# Designing an antibody against a Leeuwenhoekiella DUF1801 protein

The target is a DUF1801 domain-containing protein from Leeuwenhoekiella, possibly just one domain of it. The binder is an antibody Fv, numbered sequentially along each chain. All structures and binding outcomes here come from computation, not measurement.

Target sequence: MNTTEATNVSEYIAEFPEEVQEKMKLIRSLIKKAAPEATEGISYHMPAYKLNKKPLVYFGGFVNHIGFMPLR

Starting design: VH: EVQLVESGGGLVQPGGSLRLSCAASGFDIDDGAMHWVRQAPGKGLEWVASILPGIGKTSYADSVKGRFTISADTSKNTAYLQMNSLRAEDTAVYYCARDEEFQENDNSDLEYLVYWGQGTLVTVSS VL: DIQMTQSPSSLSASVGDRVTITCRASQSIGNYLAWYQQKPGKAPKLLIYSASSLQSGVPSRFSGSRSGTDFTLTISSLQPEDFATYYCQQSYSSGLALTFGQGTKVEIK

Predicted complex (target, then binder):
Amino acid sequence: MNTTEATNVSEYIAEFPEEVQEKMKLIRSLIKKAAPEATEGISYHMPAYKLNKKPLVYFGGFVNHIGFMPLR
Amino acid sequence: EVQLVESGGGLVQPGGSLRLSCAASGFDIDDGAMHWVRQAPGKGLEWVASILPGIGKTSYADSVKGRFTISADTSKNTAYLQMNSLRAEDTAVYYCARDEEFQENDNSDLEYLVYWGQGTLVTVSS
Amino acid sequence: DIQMTQSPSSLSASVGDRVTITCRASQSIGNYLAWYQQKPGKAPKLLIYSASSLQSGVPSRFSGSRSGTDFTLTISSLQPEDFATYYCQQSYSSGLALTFGQGTKVEIK
Repeated sequence: MNTTEATNVSEYIAEFPEEVQEKMKLIRSLIKKAAPEATEGISYHMPAYKLNKKPLVYFGGFVNHIGFMPLR
Repeated sequence: EVQLVESGGGLVQPGGSLRLSCAASGFDIDDGAMHWVRQAPGKGLEWVASILPGIGKTSYADSVKGRFTISADTSKNTAYLQMNSLRAEDTAVYYCARDEEFQENDNSDLEYLVYWGQGTLVTVSS
Repeated sequence: DIQMTQSPSSLSASVGDRVTITCRASQSIGNYLAWYQQKPGKAPKLLIYSASSLQSGVPSRFSGSRSGTDFTLTISSLQPEDFATYYCQQSYSSGLALTFGQGTKVEIK
């Protein structure tokens, strides 16, 4: 699994095991529903979402779990 | 205008401590990562530490792990480098630097250091 | 750990020369490579990002390219203000880690 070469969120998710991919797709969907105007991309090698050019939330996969990192 | 101003450098004995500050203006340090890069006299650039203040993520070079701590105070828009157990090889000019979030779709934030301070000198000598 | 090896360590050149500097990564890093220029007593200045993209305000005589794990900075016609030390830097590593090459000093002949 090599997520550091991913240039978009679809590529990032694809590097994970299927069970993790399904959870990540759910998180992705929930973010898009909650913040439909946010832009989606890769920042600091993680899926990232920005609203009005400011960071909103990051998510990323680890060995045994998914981290969800909203800004306060 | 983006500006980074380092302070807190000076002369310190081996084993001593020093705290560097990097005051940022023209942007919110919460919006991306802040970096410390050092340069020993006559030598090349060496990455030291980084912080993504918005989520509290930090990273350190092996040469400073356990001795240096990077932190940020977002209310003062300032990053810090606490340096403990200093050694002669820590003698360097310390720069703070900031990447820029590029306005590309899925491939932004590639940690290219666009903004640099002018540096603060740390001398570790008996 | 990813190591970045620059060559040459130094070079001498004349105004108007074409100068090339190479940086080799110890593993694949994609296009996660930047080039910096540093003059004595000054902070580094970003020249090239994403291996080949020219930073705003940088003269077009500077260019970057990639072939596998080999990256090249080219100055098409060296100017007096280009005598400096040049560094490559990778940002491929996860966890915010960065690595610089050891530098290439470009001196007047």

The starting design gathers around target Y44, which meets heavy-chain A33, L52, D99 and E111 and light-chain L96. On one side, heavy-chain D28 and D31 form salt bridges with target K54, while heavy-chain L52 and I55 lie against target Y58. On the other, the light chain reaches target H45 and the N-terminal residues N2, T4 and E5.

Each design edits the running best, initially the starting design. Edits are carried forward only when predicted binding improves.

## Around target Y44 and Y58

Design 1. Heavy-chain D99 hydrogen-bonds to target Y44. Light-chain Y32 lies against target T4 and H45 and hydrogen-bonds to the T4 backbone. What happens to binding if we go with heavy-chain D99N + light-chain Y32H?

Prediction: Binding gets weaker. No reliable bound arrangement emerges. Asparagine lacks the charge and histidine the reach of the original residues, so either hydrogen bond may suffer.

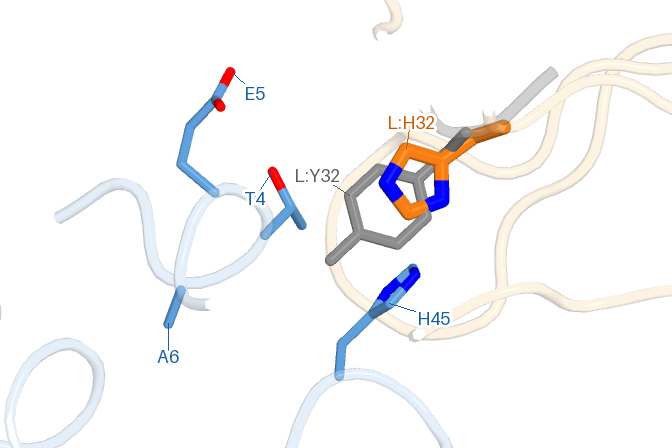
Light-chain Y32H near target T4, E5 and H45, with the old side chain gray, the new one orange and the target blue. These views use one predicted model apiece and draw its polar contacts as dashes; some don't hold up in repeat predictions, and the text doesn't count them.

Design 2. Heavy-chain G54 only grazes target P70, L71 and R72, and heavy-chain S108 grazes target I42. Gain, loss or no change from heavy-chain G54F + S108K?

Prediction: Gain, and this becomes the running best. F54 settles against target P55, L56, Y58 and M69, while K108 still just brushes I42. The binder shifts: heavy-chain I55 trades target M69 for M46, and hydrogen bonds to target S43 and T4 are lost. The ring covering a hydrophobic patch is a plausible cause, though neither edit is tested alone.

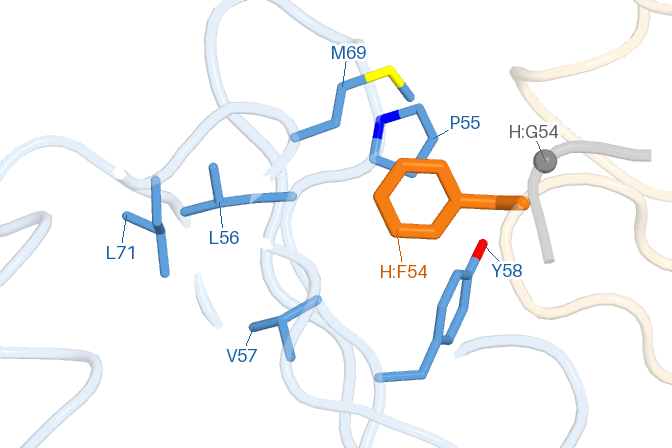
Heavy-chain G54F beside target P55, L56, Y58 and M69.

Design 3. Heavy-chain A33 rests against target Y44 and hydrogen-bonds to it through its own backbone, while heavy-chain K57 skims target M46. Is the heavy-chain A33W + K57M variant a stronger or weaker binder than the running best?

Prediction: Much weaker. The complex cannot be modelled with confidence. Tryptophan probably crowds the space Y44 occupies, although K57M may contribute.

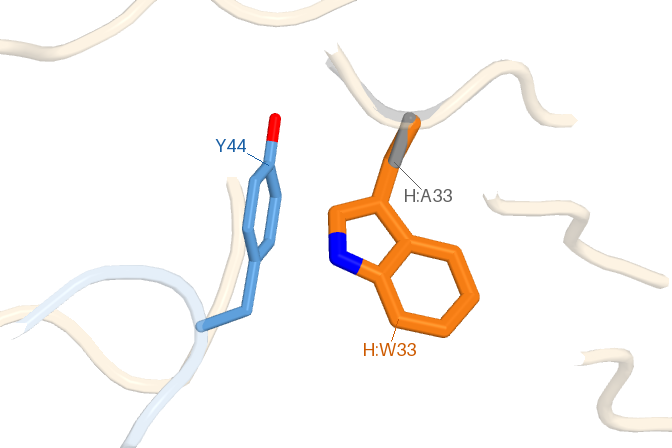
Heavy-chain A33W beside target Y44, with the variant laid onto the earlier design's pose.

Design 4. Heavy-chain F54 covers the target's P55, L56, Y58 and M69 patch, and heavy-chain I55 touches target M46, Y58 and H65. If you tried heavy-chain F54N + I55F, what outcome for binding would you anticipate?

Prediction: A decline, with the binder's placement uncertain. Polar asparagine likely covers the patch poorly, and a ring one position along may not fit.

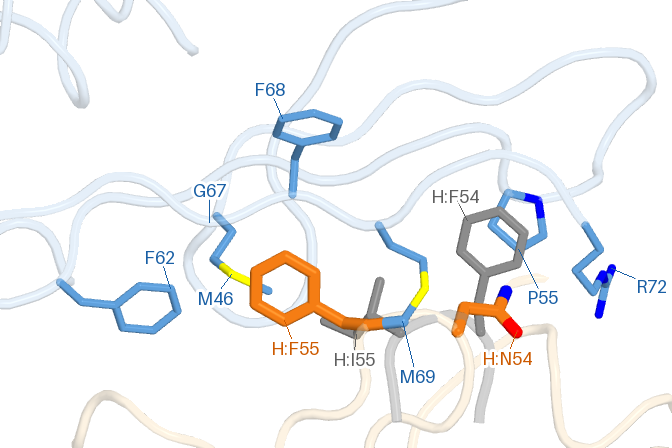
Heavy-chain F54N + I55F near target M46, P55, F62 and M69.

Design 5. Heavy-chain L52 touches both target Y44 and Y58, while light-chain S93 brushes target H45. What happens to binding if we go with heavy-chain L52V + light-chain S93D?

Prediction: Binding gets weaker, and no dependable complex emerges. Valine may be too short to span the two tyrosines, but the paired edit leaves the cause open.

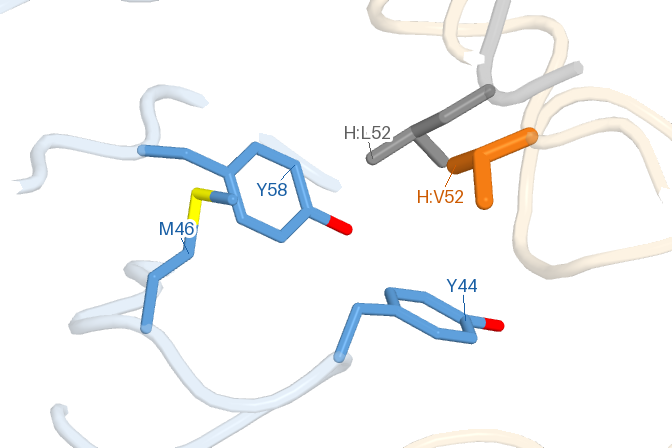
Heavy-chain L52V near target Y44, M46 and Y58.

## The K54 edge, the hydrophobic patch and CDR-L3

Design 6. Heavy-chain D31 lies against target K54 and P55 and forms a salt bridge with K54. Heavy-chain K57 skims target M46. Gain, loss or no change from heavy-chain D31Y + K57I?

Prediction: A large loss, with no trustworthy docking. Tyrosine cannot supply the negative charge that pairs with K54, which may explain part of the drop.

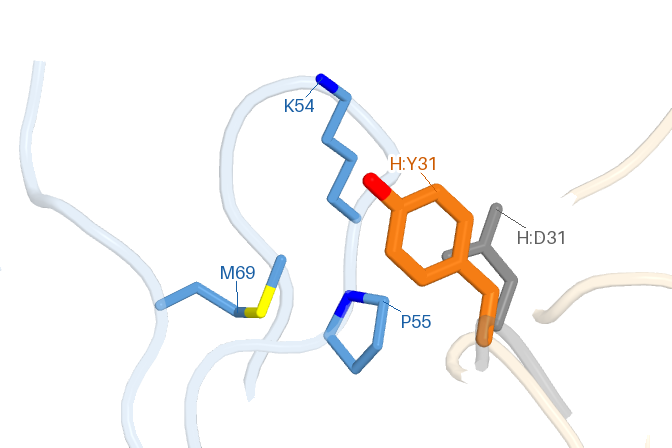
Heavy-chain D31Y near target K54, P55 and M69.

Design 7. Heavy-chain F54 sits on the hydrophobic patch around target Y58, and light-chain S93 is at the edge of target H45. Is the heavy-chain F54P + light-chain S93T variant stronger or weaker than the running best?

Prediction: Weaker. Its position on the target is unresolved. Proline offers less surface than phenylalanine and restricts the backbone, either of which could spoil the loop's fit.

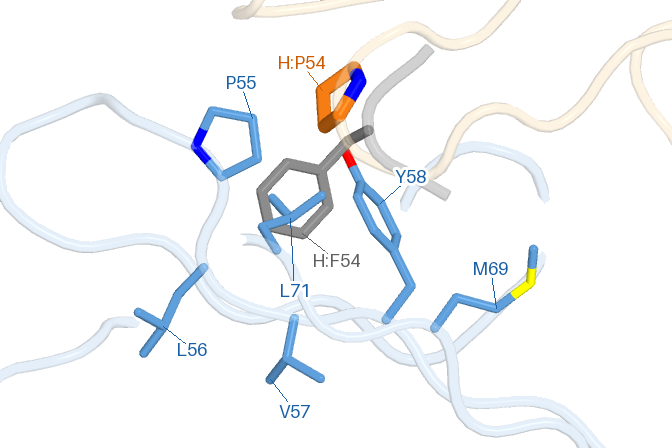
Heavy-chain F54P beside target P55, L56, Y58 and M69.

Design 8. Heavy-chain F54 contacts target P55, L56, Y58 and M69, and the backbone of light-chain S91 hydrogen-bonds to target H45. What outcome would you anticipate from heavy-chain F54L + light-chain S91T?

Prediction: A decline. L54 keeps P55 and Y58 but loses L56 and M69, while T91 preserves the backbone bond. The binder moves, and heavy-chain E101 gains a salt bridge with target K50. Leucine seems to cover too little of the patch.

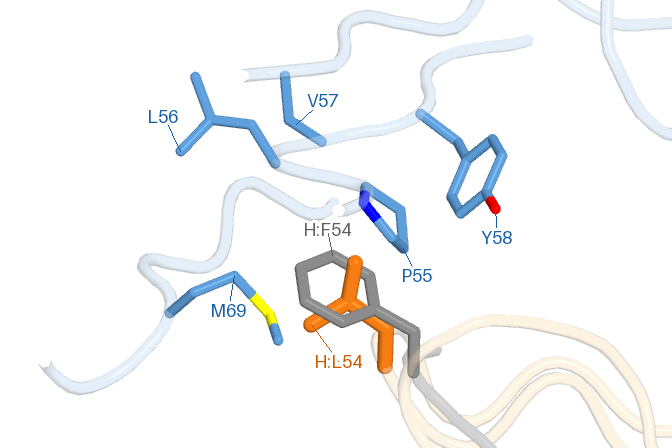
Heavy-chain F54L beside target P55, L56, Y58 and M69.

Design 9. Heavy-chain D31 pairs with target K54. Light-chain Y92 hydrogen-bonds to target N2 and leans on T4 and E5. What happens to binding with heavy-chain D31W + light-chain Y92T?

Prediction: Binding gets much weaker, and no convincing complex forms. Removing a salt bridge on one flank and an aromatic contact on the other may be too much at once.

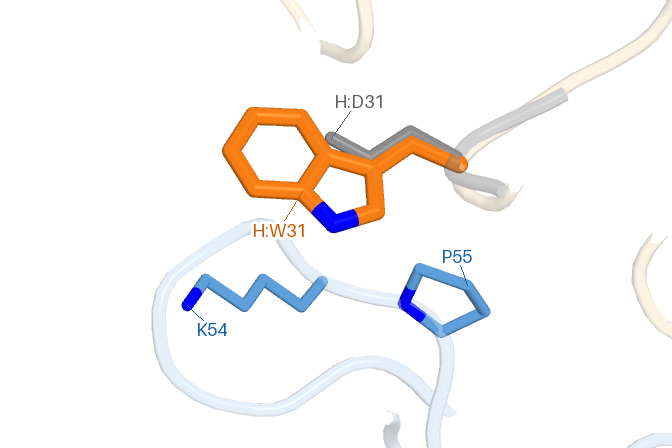
Heavy-chain D31W near target K54 and P55.

Design 10. Heavy-chain L52 touches target Y44 and Y58, and heavy-chain I55 touches target M46, Y58 and H65. Gain, loss or no change from heavy-chain L52T + I55V?

Prediction: A large loss, leaving the binding geometry in doubt. Both side chains shrink and one turns polar, which probably loosens the hydrophobic contact around Y58.

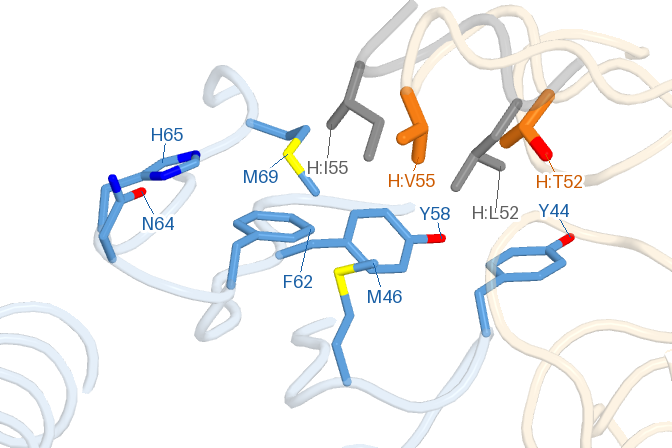
Heavy-chain L52T + I55V near target Y44, M46, Y58 and H65.

Design 11. Heavy-chain F54 lies across the target's hydrophobic patch, and light-chain S91 holds target H45 through its backbone. Is heavy-chain F54M + light-chain S91G stronger or weaker than the running best?

Prediction: Weaker, with no well-defined placement. Flexible methionine may be a poor substitute for a flat ring, and glycine may loosen CDR-L3. Every replacement of F54 so far fares worse, though always alongside another edit.

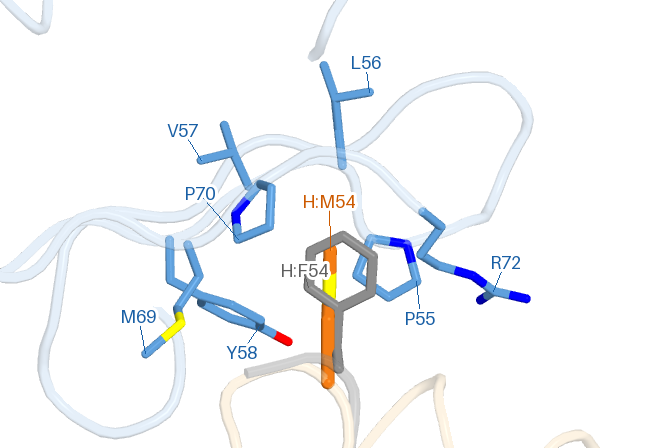
Heavy-chain F54M beside target P55, L56, Y58 and M69.

Design 12. Light-chain Y92 contacts target N2, T4 and E5, while light-chain S93 brushes target H45. What would you anticipate from light-chain Y92S + S93A?

Prediction: Essentially no change, so the running best stays. S92 only grazes T4 and H45, and A93 remains marginal. Light-chain R66 gains a salt bridge with target E5, while heavy-chain I55 loses target M46. The tyrosine appears dispensable here, perhaps because the new bridge compensates.

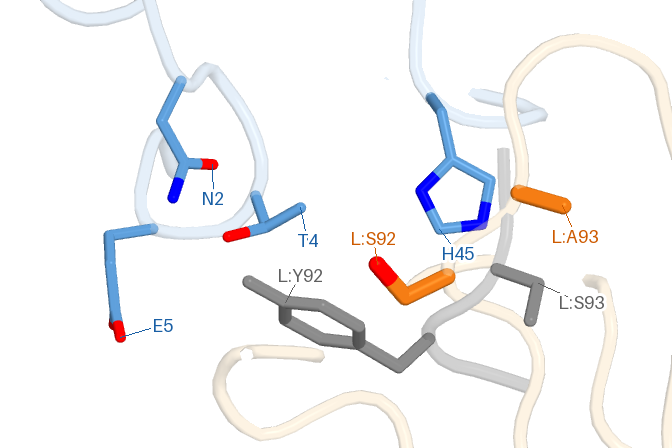
Light-chain Y92S + S93A near target N2, T4, E5 and H45.

Design 13. Heavy-chain D28 now only skims target K54, while heavy-chain L52 meets target Y44 and Y58. What happens to binding with heavy-chain D28G + L52F?

Prediction: Binding gets much weaker, and the complex cannot be placed reliably. Designs with smaller and larger residues at 52 have now both declined, suggesting a leucine-sized space, though D28G could also matter.

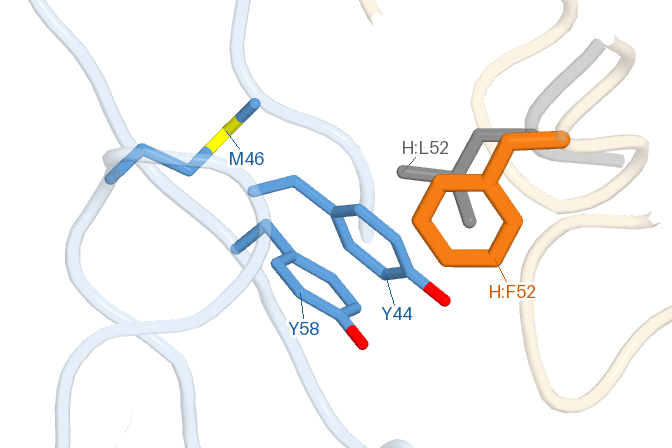
Heavy-chain L52F near target Y44, M46 and Y58.

Design 14. Heavy-chain D31 forms its salt bridge with target K54, and heavy-chain Q103 has no lasting contact with the target. Gain, loss or no change from heavy-chain D31W + Q103D?

Prediction: Loss. W31 still lies against K54 and P55, but the salt bridge is gone, and D103 stays uninvolved. Target M69 passes from heavy-chain F54 to I55, and light-chain Y92 gains a hydrogen bond to target E5. As in designs 6 and 9, an aromatic ring seems unable to replace the charge.

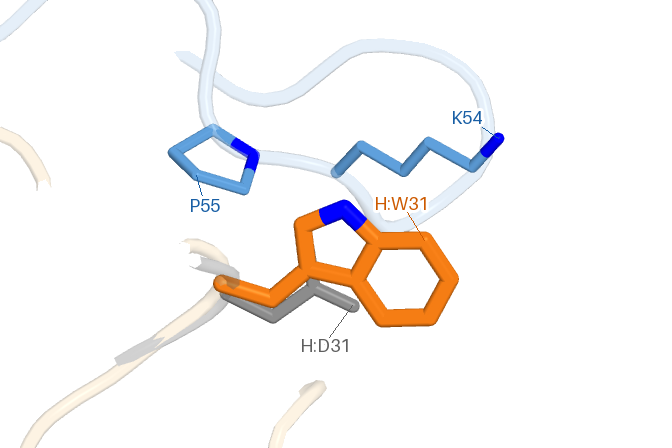
Heavy-chain D31W against target K54 and P55.

## CDR-H3 and the surrounding loops

Design 15. Heavy-chain G32 grazes target Y44, and heavy-chain D109 hydrogen-bonds to target H45. Is heavy-chain G32L + D109E stronger or weaker than the running best?

Prediction: Much stronger, making it the new running best. The binder shifts, and L32 presses against Y44. E109 forms a salt bridge with target K50, a hydrogen bond to S43 and a backbone-to-backbone bond with I42. Heavy-chain E101 also pairs with K50, while heavy-chain N107 touches target N8 and bonds backbone to backbone with I42. Glutamate's extra reach may seat CDR-H3 along this strand while leucine helps enclose Y44, but their contributions cannot be separated.

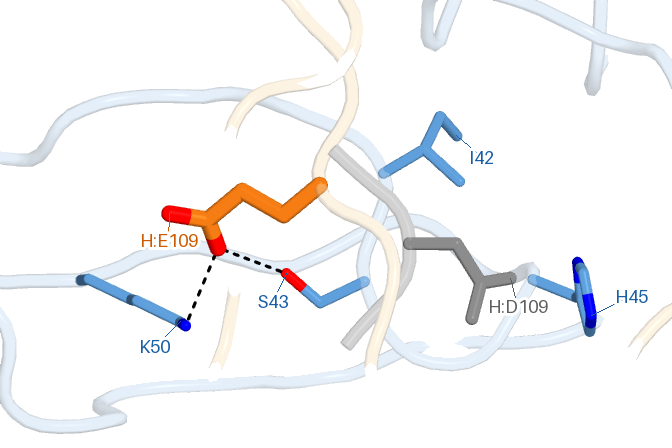
Heavy-chain D109E near target I42, S43, H45 and K50.

Design 16. Neither heavy-chain P53 nor light-chain A97 makes a persistent target contact. What would you anticipate from heavy-chain P53T + light-chain A97T?

Prediction: A steep decline. Neither threonine engages the target, and contacts with target K54, H65 and H45 actually appear elsewhere. The contacts do not explain this result; possibly the original residues support the shapes of their loops.

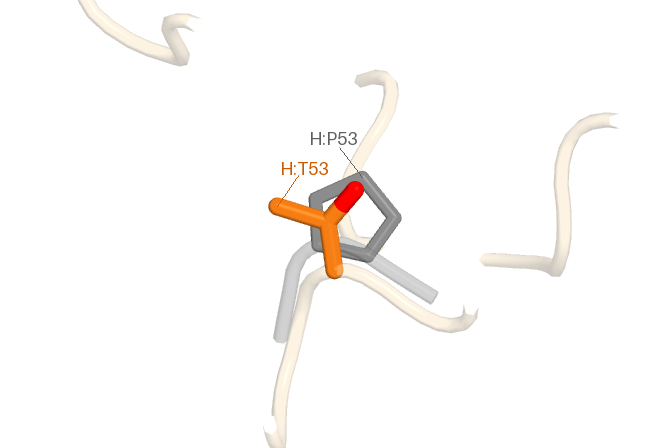
Heavy-chain P53T, with no target residue close enough to draw.

Design 17. Heavy-chain K57 now makes no regular target contact, and light-chain S93 brushes target H45. What happens to binding with heavy-chain K57R + light-chain S93D?

Prediction: It is roughly unchanged, and the running best stays. R57 skims target M46 and D93 skims H45. Both positions look peripheral, which hints that L52V caused the decline in design 5, although that design had a different parent.

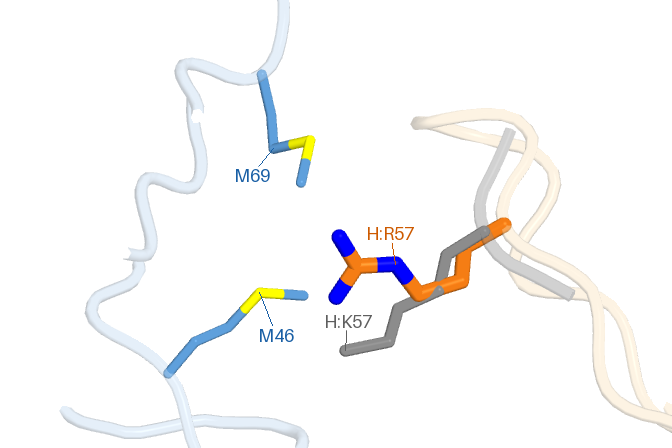
Heavy-chain K57R near target M46 and M69.

Design 18. Heavy-chain N107 touches target N8 and shares a backbone hydrogen bond with target I42. The backbone of light-chain S91 bonds to target H45. Gain, loss or no change from heavy-chain N107Y + light-chain S91A?

Prediction: A large loss. A91 keeps its bond, but Y107 leaves N8 and I42 for target T39, E40, G41 and K50. Heavy-chain K108 loses target T4 and I42, and heavy-chain E111 loses its bond to the Y44 backbone. Heavy-chain D28 and E109 gain contacts, yet the bulky ring probably pulls CDR-H3 out of its favored fit.

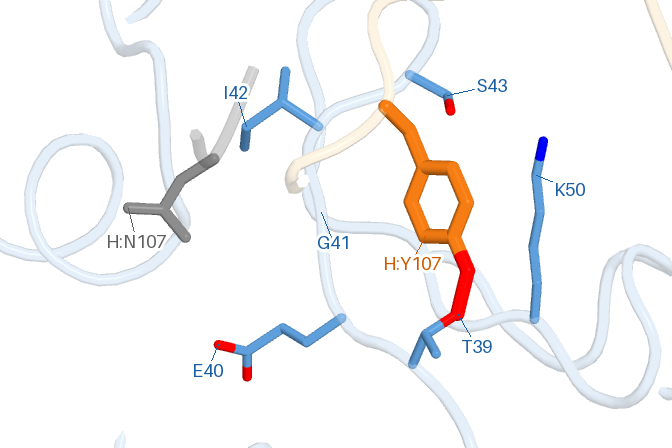
Heavy-chain N107Y near target T39, E40, G41, I42 and K50, with the old binder laid onto the new pose.

## What this target wants from a binder

The best overall is design 15, carrying heavy-chain G32L + G54F + S108K + D109E. It is predicted to bind far better than the start, with moderate confidence in the modelled interface.

Final design: VH: EVQLVESGGGLVQPGGSLRLSCAASGFDIDDLAMHWVRQAPGKGLEWVASILPFIGKTSYADSVKGRFTISADTSKNTAYLQMNSLRAEDTAVYYCARDEEFQENDNKELEYLVYWGQGTLVTVSS VL: DIQMTQSPSSLSASVGDRVTITCRASQSIGNYLAWYQQKPGKAPKLLIYSASSLQSGVPSRFSGSRSGTDFTLTISSLQPEDFATYYCQQSYSSGLALTFGQGTKVEIK

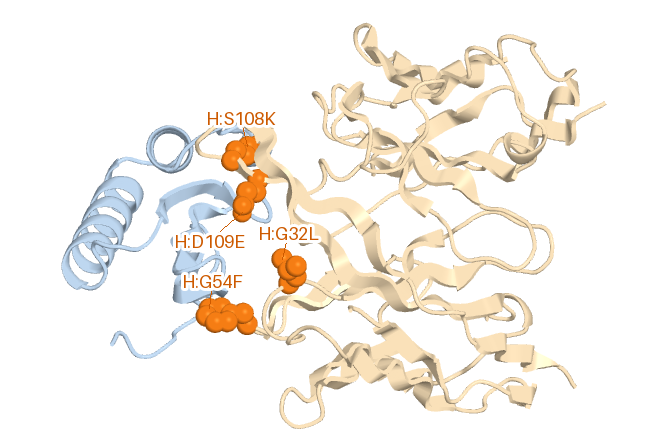
The final complex, with the target pale blue, the binder pale orange and the changed side chains as orange spheres.

The predictions favor a close enclosure of target Y44, with small A33, aliphatic L32 and L52, and hydrogen-bonding D99 and E111, all on the heavy chain. Over target P55, L56 and Y58 they favor a phenylalanine ring at heavy-chain 54, with I55 beside it reaching M46.

They also favor acidic partners for the target's lysines: heavy-chain D31 for K54, and heavy-chain E101 and E109 for K50. Compact heavy-chain N107 joins E109 in backbone pairing with target I42, while heavy-chain K108 bonds to the backbone of target T4 and A6. Light-chain Y32 and S91 hold target T4 and H45.

Heavy-chain 57 and light-chain 92 and 93 tolerate some substitutions. The predictions argue against bulk at heavy-chain 33 or 107, resizing L52, and giving up the F54 ring or the D31 charge. Even noncontacting heavy-chain P53 and light-chain A97 deserve caution. Because every design pairs its edits, these preferences for individual positions remain inferences.